# Fitting a nanobody to a mixed surface on a histidine phosphatase family protein

A surface that mixes charged and hydrophobic groups poses an awkward chemical problem. Covering the hydrophobic side chains is favorable, but every polar group that loses water in the process needs a new partner. The site studied here, on a histidine phosphatase family protein from Actinomycetes, placed arginines, an aspartate and exposed backbone beside leucines, valines and phenylalanines. All structures and changes in binding described below came from computation, not from measurement.

Target sequence: MARTTIHLMRHGEVHNPGGILYGRLPGYHLSTLGHQMAQQVADVLSASGHDITRVITSPLERARETGAPTAAAFGLAPTTDPRLIEAGNSFEGVAVNRNRWILAHPTYWSSYVNPLRPSWGEPYREIVERMRGAVVSALDLAEGHEALLVSHQLPVWSLRLFLEGRPLAHDPRRRQCALASLTSLTFEDRTLVGLAYWEPAGDLLRQARDMVPGTSSAQTAGSVSPVSPGSSASPVSPAGHVEAAR

Starting nanobody sequence: EVQLVESGGRLVRTGGSLRLSCAASGFTSSLYAVGWFRQAPGKEREVVAAIGLKSGETTHASFVKGRFTISRDNAKNTVYLQMNSLKPEDTAVYYCAADEFLVKPRPNFFGYWGQGTQVTVSS

Modelled complex:
Amino acid sequence: MARTTIHLMRHGEVHNPGGILYGRLPGYHLSTLGHQMAQQVADVLSASGHDITRVITSPLERARETGAPTAAAFGLAPTTDPRLIEAGNSFEGVAVNRNRWILAHPTYWSSYVNPLRPSWGEPYREIVERMRGAVVSALDLAEGHEALLVSHQLPVWSLRLFLEGRPLAHDPRRRQCALASLTSLTFEDRTLVGLAYWEPAGDLLRQARDMVPGTSSAQTAGSVSPVSPGSSASPVSPAGHVEAAR
Amino acid sequence: EVQLVESGGRLVRTGGSLRLSCAASGFTSSLYAVGWFRQAPGKEREVVAAIGLKSGETTHASFVKGRFTISRDNAKNTVYLQMNSLKPEDTAVYYCAADEFLVKPRPNFFGYWGQGTQVTVSS
Repeated sequence: MARTTIHLMRHGEVHNPGGILYGRLPGYHLSTLGHQMAQQVADVLSASGHDITRVITSPLERARETGAPTAAAFGLAPTTDPRLIEAGNSFEGVAVNRNRWILAHPTYWSSYVNPLRPSWGEPYREIVERMRGAVVSALDLAEGHEALLVSHQLPVWSLRLFLEGRPLAHDPRRRQCALASLTSLTFEDRTLVGLAYWEPAGDLLRQARDMVPGTSSAQTAGSVSPVSPGSSASPVSPAGHVEAAR
Repeated sequence: EVQLVESGGRLVRTGGSLRLSCAASGFTSSLYAVGWFRQAPGKEREVVAAIGLKSGETTHASFVKGRFTISRDNAKNTVYLQMNSLKPEDTAVYYCAADEFLVKPRPNFFGYWGQGTQVTVSS
């Protein structure tokens, strides 16, 4: 029985002075602060004794840049998995910060009426399905070790909702998936035994501009393992097996 | 891509026995968990039993305690449900379901489903 940890990471702060909804658009790179956030995550992971053997990223440049410091810290060649890419949406390229009334425009109203499928983008069930596929592949690649998977807010949050048995339709303002945060999944083989959210970027997060801010975690620093069978009470309620064993 | 086919559902008398089979085909190497679920008329689909294909660990719902047994034959890519001491309230469509993960033995955590097989238990 192999114990494997999958760390789902949201990319760091993006340089976006125009306030564009960048989605899947090319040419959006980490800001200086975003690079500092990515490096701090790598430092926390390496100093805390994590056994990262794979770094796998969304193909978007900001995700690759976010994974690079951790790959370097662990002597790894990062790879990409297209299933980790950002959700598609019809608002890509819109300058929301300068014209927040654009989202009230009638052309976009149909995008707000289907809670199971955002009309402006990819259905939530399809996002969850591709993210599950990426996790299965990562479990095979990092069996008995740990993997870092760099993705985006909606894909990471949607997968967490699914794993927690919660409705996929949700209020974006309530997402717990800050920039450079980790959602760490602990498996025994393919049985989910733990889920923990943590923000290793710490104080850097307060300086960052988030295009879709959510809620911050009750946990501000990562442990050596996000969920451990012998540790304190479960910080997150994923599969009931681990919590019941306490 | 993964296909699940249930068989063995039929009419039986109260106190009788029945064995259901679930044959898996397609990319079955990705499967990790299999469950039997049932849905009676006007009721929600509910777990009956589940088995891990690698570990062989089983879970049974409390309402079937000691009466039903889930088992597997990995060589045949088949999972069985042995049903003994059948009661009229066991009348339902029985579904086989499978998934690449084991999160919880609930319908929403299983991505592949069979068409179902009818079990009817007469008074």

Residues are numbered sequentially along each chain, not by an antibody scheme. In the starting model, the nanobody's third binding loop, CDR3, supplied most of the interface. Its D99 and E100 paired with target R132, while its F101, V103 and F109 covered hydrophobic surface. Its L102 formed backbone hydrogen bonds with target R190 and L192. Binder S30 and Y32 in CDR1, with K54 in CDR2, met the target's D189 to T191 segment. Each candidate was built on the current lead and compared with it, beginning with this design.

## The charges around target R132

With the starting design as the baseline, D99Y sharply lowered predicted affinity for the target. Binder D99 had formed a salt bridge with R132 on a target helix, and the tyrosine variant could not be placed reliably on the target. Loss of the negative charge, the bulk of the ring, or both may have been responsible.

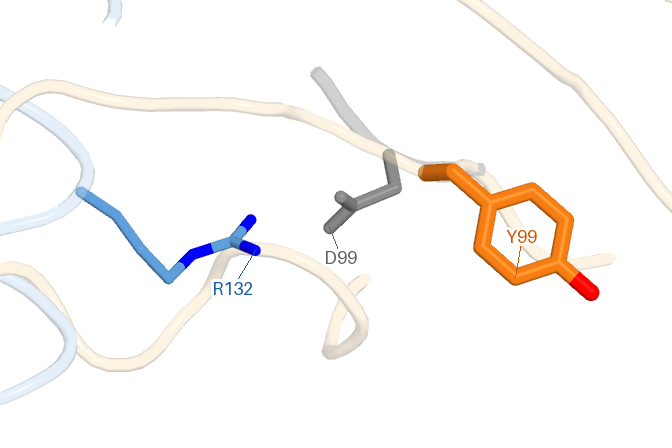
D99Y laid onto the earlier pose near target R132, with the old side chain gray, the new one orange and target residues blue. Dashes in these pictures mark polar contacts in a single prediction; a bond that most other predictions lack is treated as absent in the text.

The binder bearing E100R was predicted to engage the target far less tightly than the current lead did. Binder E100 had also paired with target R132, and no dependable complex emerged with arginine in its place. Turning an attraction into a repulsion between positive charges was a plausible cause, and the starting design remained the current lead.

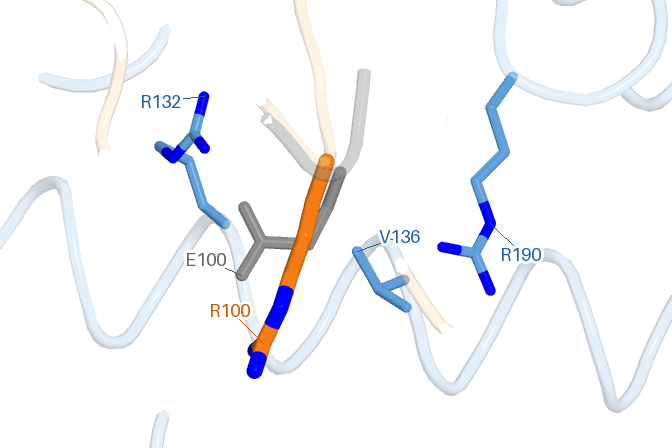
E100R laid onto the earlier pose, with target R132, V136 and R190.

## The helical surfaces at target F162 and V136

Here F109N greatly raised predicted binding. Binder F109 had rested against target F162, L163 and G165, where a helix gave way to a loop. Asparagine instead hydrogen-bonded to the backbone of target F162 and L163. Helix ends often expose carbonyl groups, which may have suited the amide.

The nanobody also shifted, so the gain need not have been purely local. Binder D99 settled against target F162 and binder E100 against target R132, while binder Y32 moved its hydrogen bond from target T191 to D189. This candidate became the current lead.

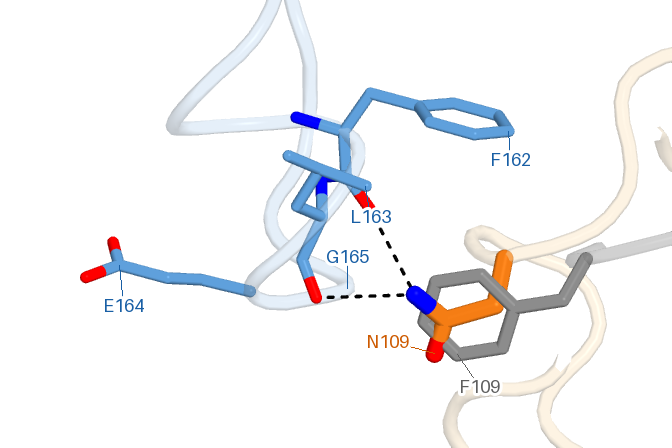
F109N beside target F162, L163, E164 and G165.

The sequence containing A33V+F101M+N109F was predicted to bind the target more tightly. Binder position 33, in CDR1, had no persistent target contact before or after. Binder F101 had lain against target R132, V135, V136 and F187, whereas the flexible methionine lay against target R190. The restored binder F109 exchanged the asparagine's hydrogen bonds for its earlier packing, and as the pose shifted again, binder Y32 hydrogen-bonded to target T191 and the backbone of R190 and T191.

All three substitutions were carried forward, but none could be credited alone. In particular, this result did not show that phenylalanine was better than asparagine at position 109.

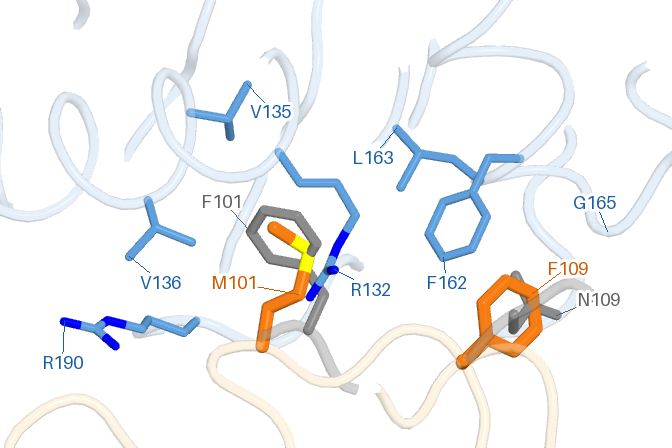
F101M and N109F among target R132, V135, V136, F162, L163 and R190.

## The loop and strand from target D189 to L192

Relative to the current lead, Y32D+K104M steeply lowered computed affinity. Binder Y32 had covered target D189, R190 and T191 while hydrogen-bonding along that segment, whereas binder K104 had held no lasting contact. The candidate had no trustworthy binding geometry. Replacing the ring with a short acid near target D189 was the likelier culprit, although the substitutions were not tested separately.

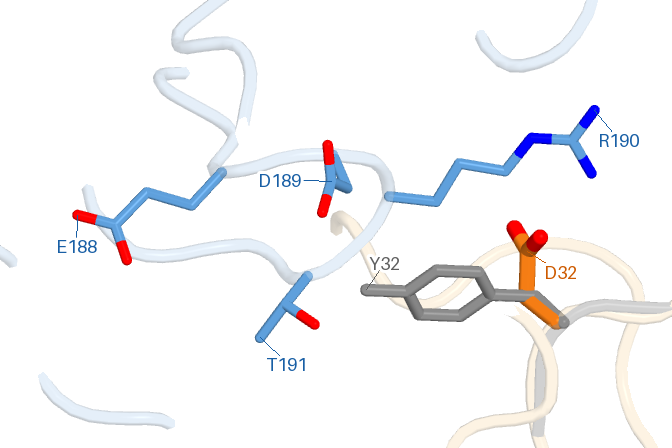
Y32D laid onto the earlier pose, with target E188, D189, R190 and T191.

The binder bearing Y32W+V103M was expected to engage the target much less tightly than the current lead did. Its placement was uncertain, so only the old contacts offered clues. Tryptophan kept binder position 32 aromatic but was larger and lacked the tyrosine hydroxyl, while methionine lengthened a side chain that had sat against target L163. Either change could have spoiled the fit.

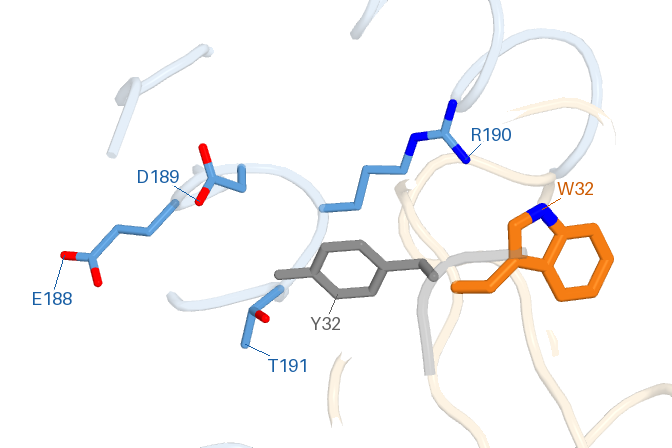
Y32W laid onto the earlier pose beside target E188 through T191.

Here D99Y+L102S strongly lowered predicted binding. Binder L102 had leaned on target T191 and paired its backbone with target R190 and L192. Serine could in principle keep such hydrogen bonds while offering less hydrophobic surface, but no reliable model showed whether it did. Because D99Y, which removed an acid facing target R132, had been very damaging alone, the serine's own cost remained unknown.

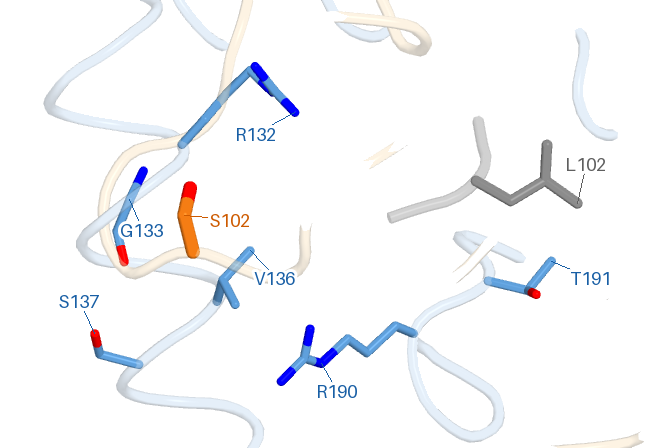
L102S laid onto the earlier pose, with target R132, V136, R190 and T191.

The sequence containing V103I bound the target with about unchanged tightness in the prediction. Isoleucine, branched like valine but one carbon larger, kept the contact with target L163 and also reached L192. Meanwhile binder M101 moved from target R190 to R132, V136 and F187, and binder Y32 lost its hydrogen bond to the backbone of target T191. Gains and losses may have cancelled, and the current lead kept valine.

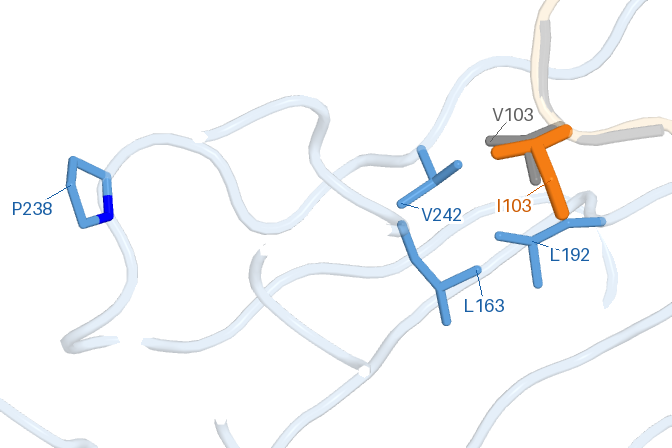
V103I with target L163, L192, P238 and V242.

With the current lead as the baseline, S30Y+Y32V greatly lowered modelled affinity. Binder S30 had hydrogen-bonded to target R190 through its backbone, and the candidate found no well-defined position on the target. Valine could supply neither the ring nor the hydroxyl of binder Y32, though the added bulk at position 30 might also have interfered.

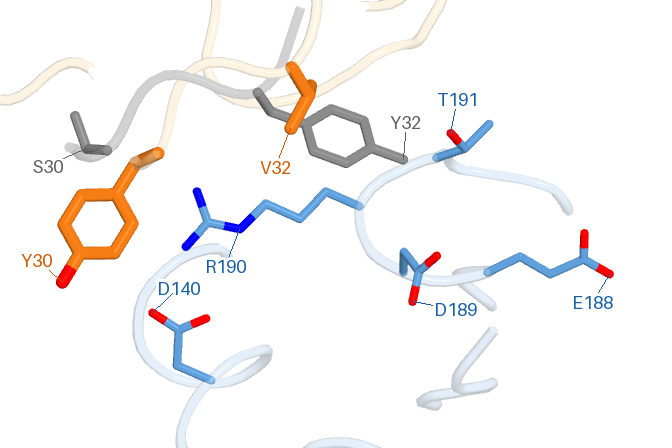
S30Y and Y32V near target D140, D189, R190 and T191.

## CDR3 across the target helices

The binder bearing E100L+F109T was predicted to engage the target far less tightly than the current lead did. Leucine preserved binder E100's contact with target V136 and its backbone hydrogen bond to target R190, but could only rest against R132, without a salt bridge. Threonine merely grazed the target F162, L163 and G165 patch that the ring had covered. Binder Y32 also lost its hydrogen bonds to the target backbone, so the penalty may have been spread across the interface.

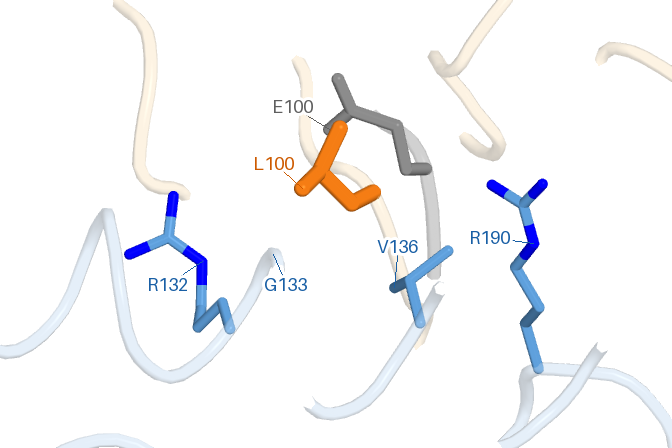
E100L with target R132, G133, V136 and R190.

Here S30D+E100D lowered computed binding by a wide margin. No convincing complex was obtained. Aspartate kept the charge at binder position 100 but was one carbon shorter, perhaps too short to lie against target V136 as glutamate had. The new acid at binder position 30, whose backbone had bonded to target R190, could equally have contributed.

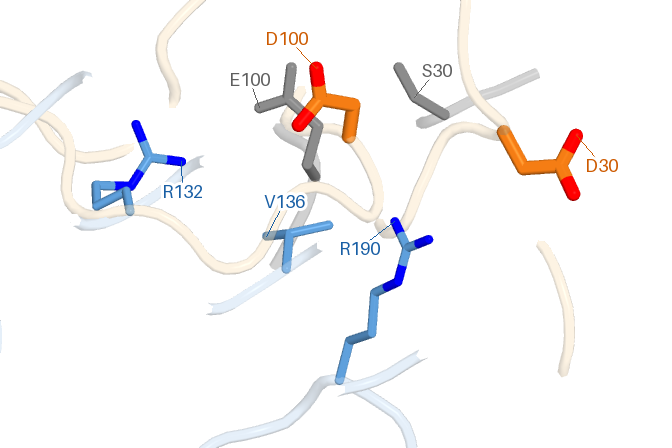
S30D and E100D laid onto the earlier pose, with target R132, V136 and R190.

The sequence containing D99P+V103S+F109Y was predicted to bind much more loosely. Proline removed the binder's D99 salt bridge to target R132 and restricted the loop backbone. Serine put a polar group where valine had met target L163, and tyrosine added a hydroxyl to the ring beside target F162. With the bound arrangement unresolved, the loss could not be divided among them.

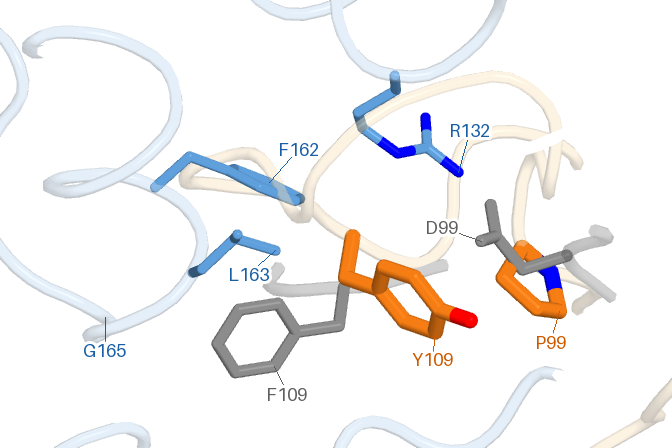
D99P and F109Y laid onto the earlier pose, with target R132, F162, L163 and G165.

Against the current lead, L102I+K104G+F109I sharply lowered expected affinity. Isoleucine brought a branch closer to the binder backbone that had paired with target R190 and L192, and glycine could have loosened CDR3. The substitution at binder position 109 removed the ring beside target F162 and L163. These remained possibilities only, since the candidate could not be positioned with confidence, and the current lead was unchanged.

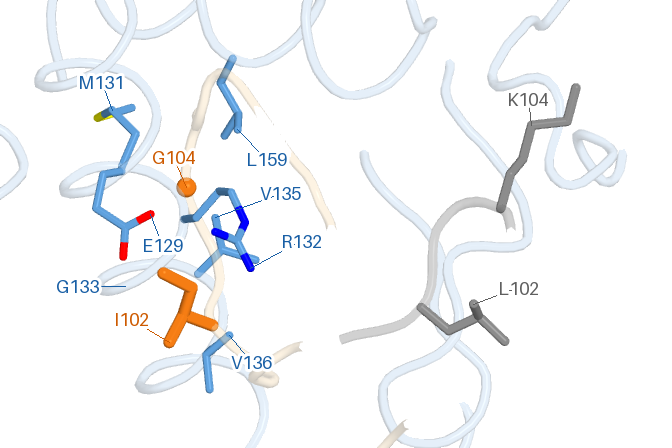
L102I and K104G laid onto the earlier pose, with target R132, V135, V136 and L159.

## The flanks at target T191 and R166, and the surface between

The binder bearing G52K+N108R was predicted to engage the target more tightly than the current lead did. In CDR2, binder G52 had made no regular contact, whereas lysine hydrogen-bonded to target T191. In CDR3, binder N108 had only brushed target F162 and G165, whereas arginine lay against both and hydrogen-bonded to the backbone of target R166.

These long side chains may have helped by reaching new partners, even though binder Y32 lost its bonds to the target backbone and binder F109 lost contact with target G165. Both substitutions were carried into the current lead.

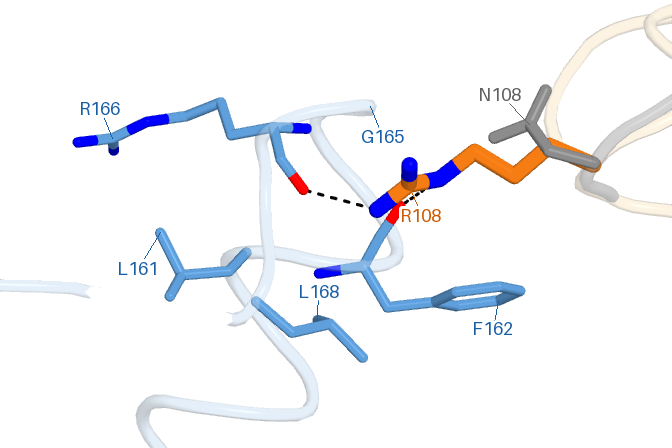
N108R with target L161, F162, G165, R166 and L168.

Here R108E kept predicted binding roughly steady. Glutamate gave up the hydrogen bond to target R166 and made only glancing contact with F162, while binder F109 regained target G165. Tolerance of a charge reversal suggested that the arginine's contacts were dispensable and that binder K52 may have mattered more in the preceding gain, though G52K was never tested alone. The current lead kept R108.

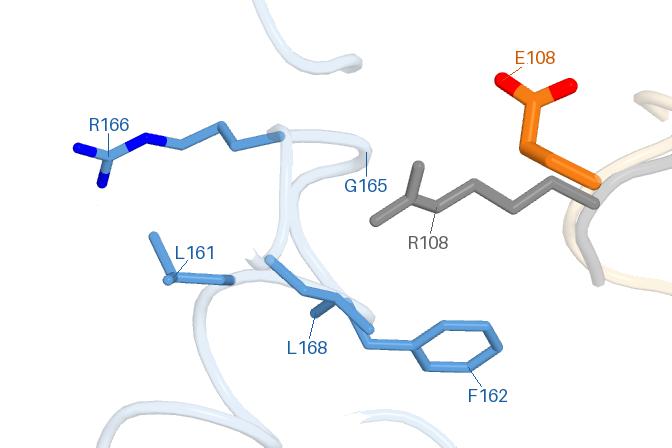
R108E with target L161, F162, G165, R166 and L168.

The sequence containing E100Y+V103F+F109H was computed to bind far more loosely. Tyrosine retained the contacts that binder E100 made in this lead, with target V136 and R190. Phenylalanine reached beyond target L163 to E164 and L192, while histidine lost target L163 but hydrogen-bonded to the backbone of F162. The contacts did not explain so large a drop, and the candidate was set aside.

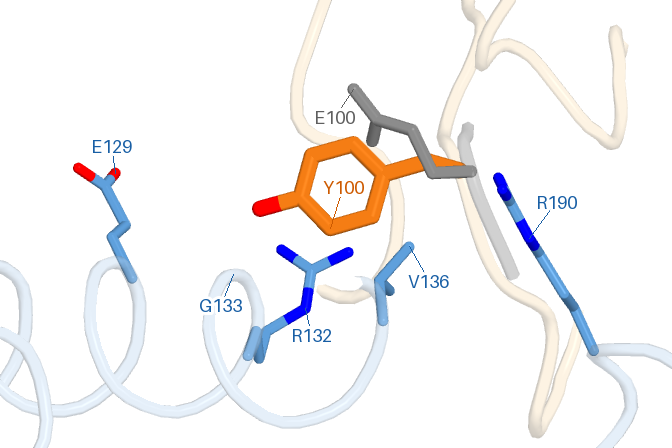
E100Y with target E129, R132, G133, V136 and R190.

## The interface as a whole

The best design overall carried A33V+G52K+F101M+N108R, with position 109 back at phenylalanine. It was predicted to bind far more tightly than the starting design, and its interface was modelled with confidence.

Final nanobody sequence: EVQLVESGGRLVRTGGSLRLSCAASGFTSSLYVVGWFRQAPGKEREVVAAIKLKSGETTHASFVKGRFTISRDNAKNTVYLQMNSLKPEDTAVYYCAADEMLVKPRPRFFGYWGQGTQVTVSS

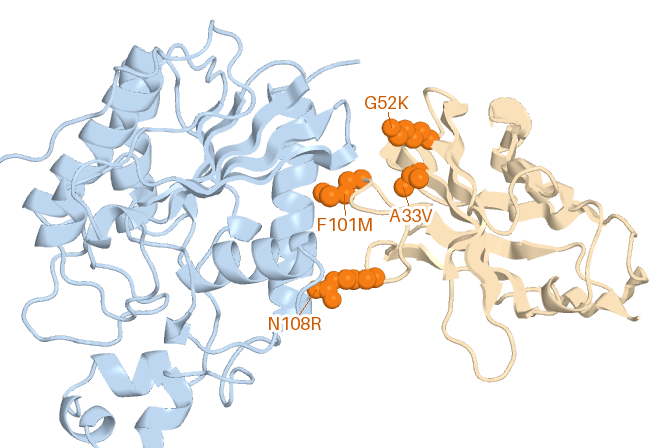
The final complex, with the target pale blue, the binder pale orange and side chains that differ from the start as orange spheres.

The predictions favored an acid at binder position 99, facing target R132, and glutamate at 100, although in the final model that glutamate met target V136 and R190 without its earlier salt bridge. Along target D189 to L192, they favored the ring and hydroxyl of binder Y32 and the backbone hydrogen bonds of binder S30 and L102, probably helped by K52. Evidence for those four positions came only from combined substitutions.

On the hydrophobic surface, the predictions accepted methionine at binder position 101 and valine or isoleucine at 103. Position 109 could use phenylalanine for packing or asparagine for hydrogen bonds to the target backbone, and the only isolated comparison strongly favored asparagine. Position 108 tolerated either charge. The clearest things to avoid were tyrosine at 99 and arginine at 100, followed by combinations that replaced Y32 or L102, or put anything other than a branched aliphatic side chain at 103.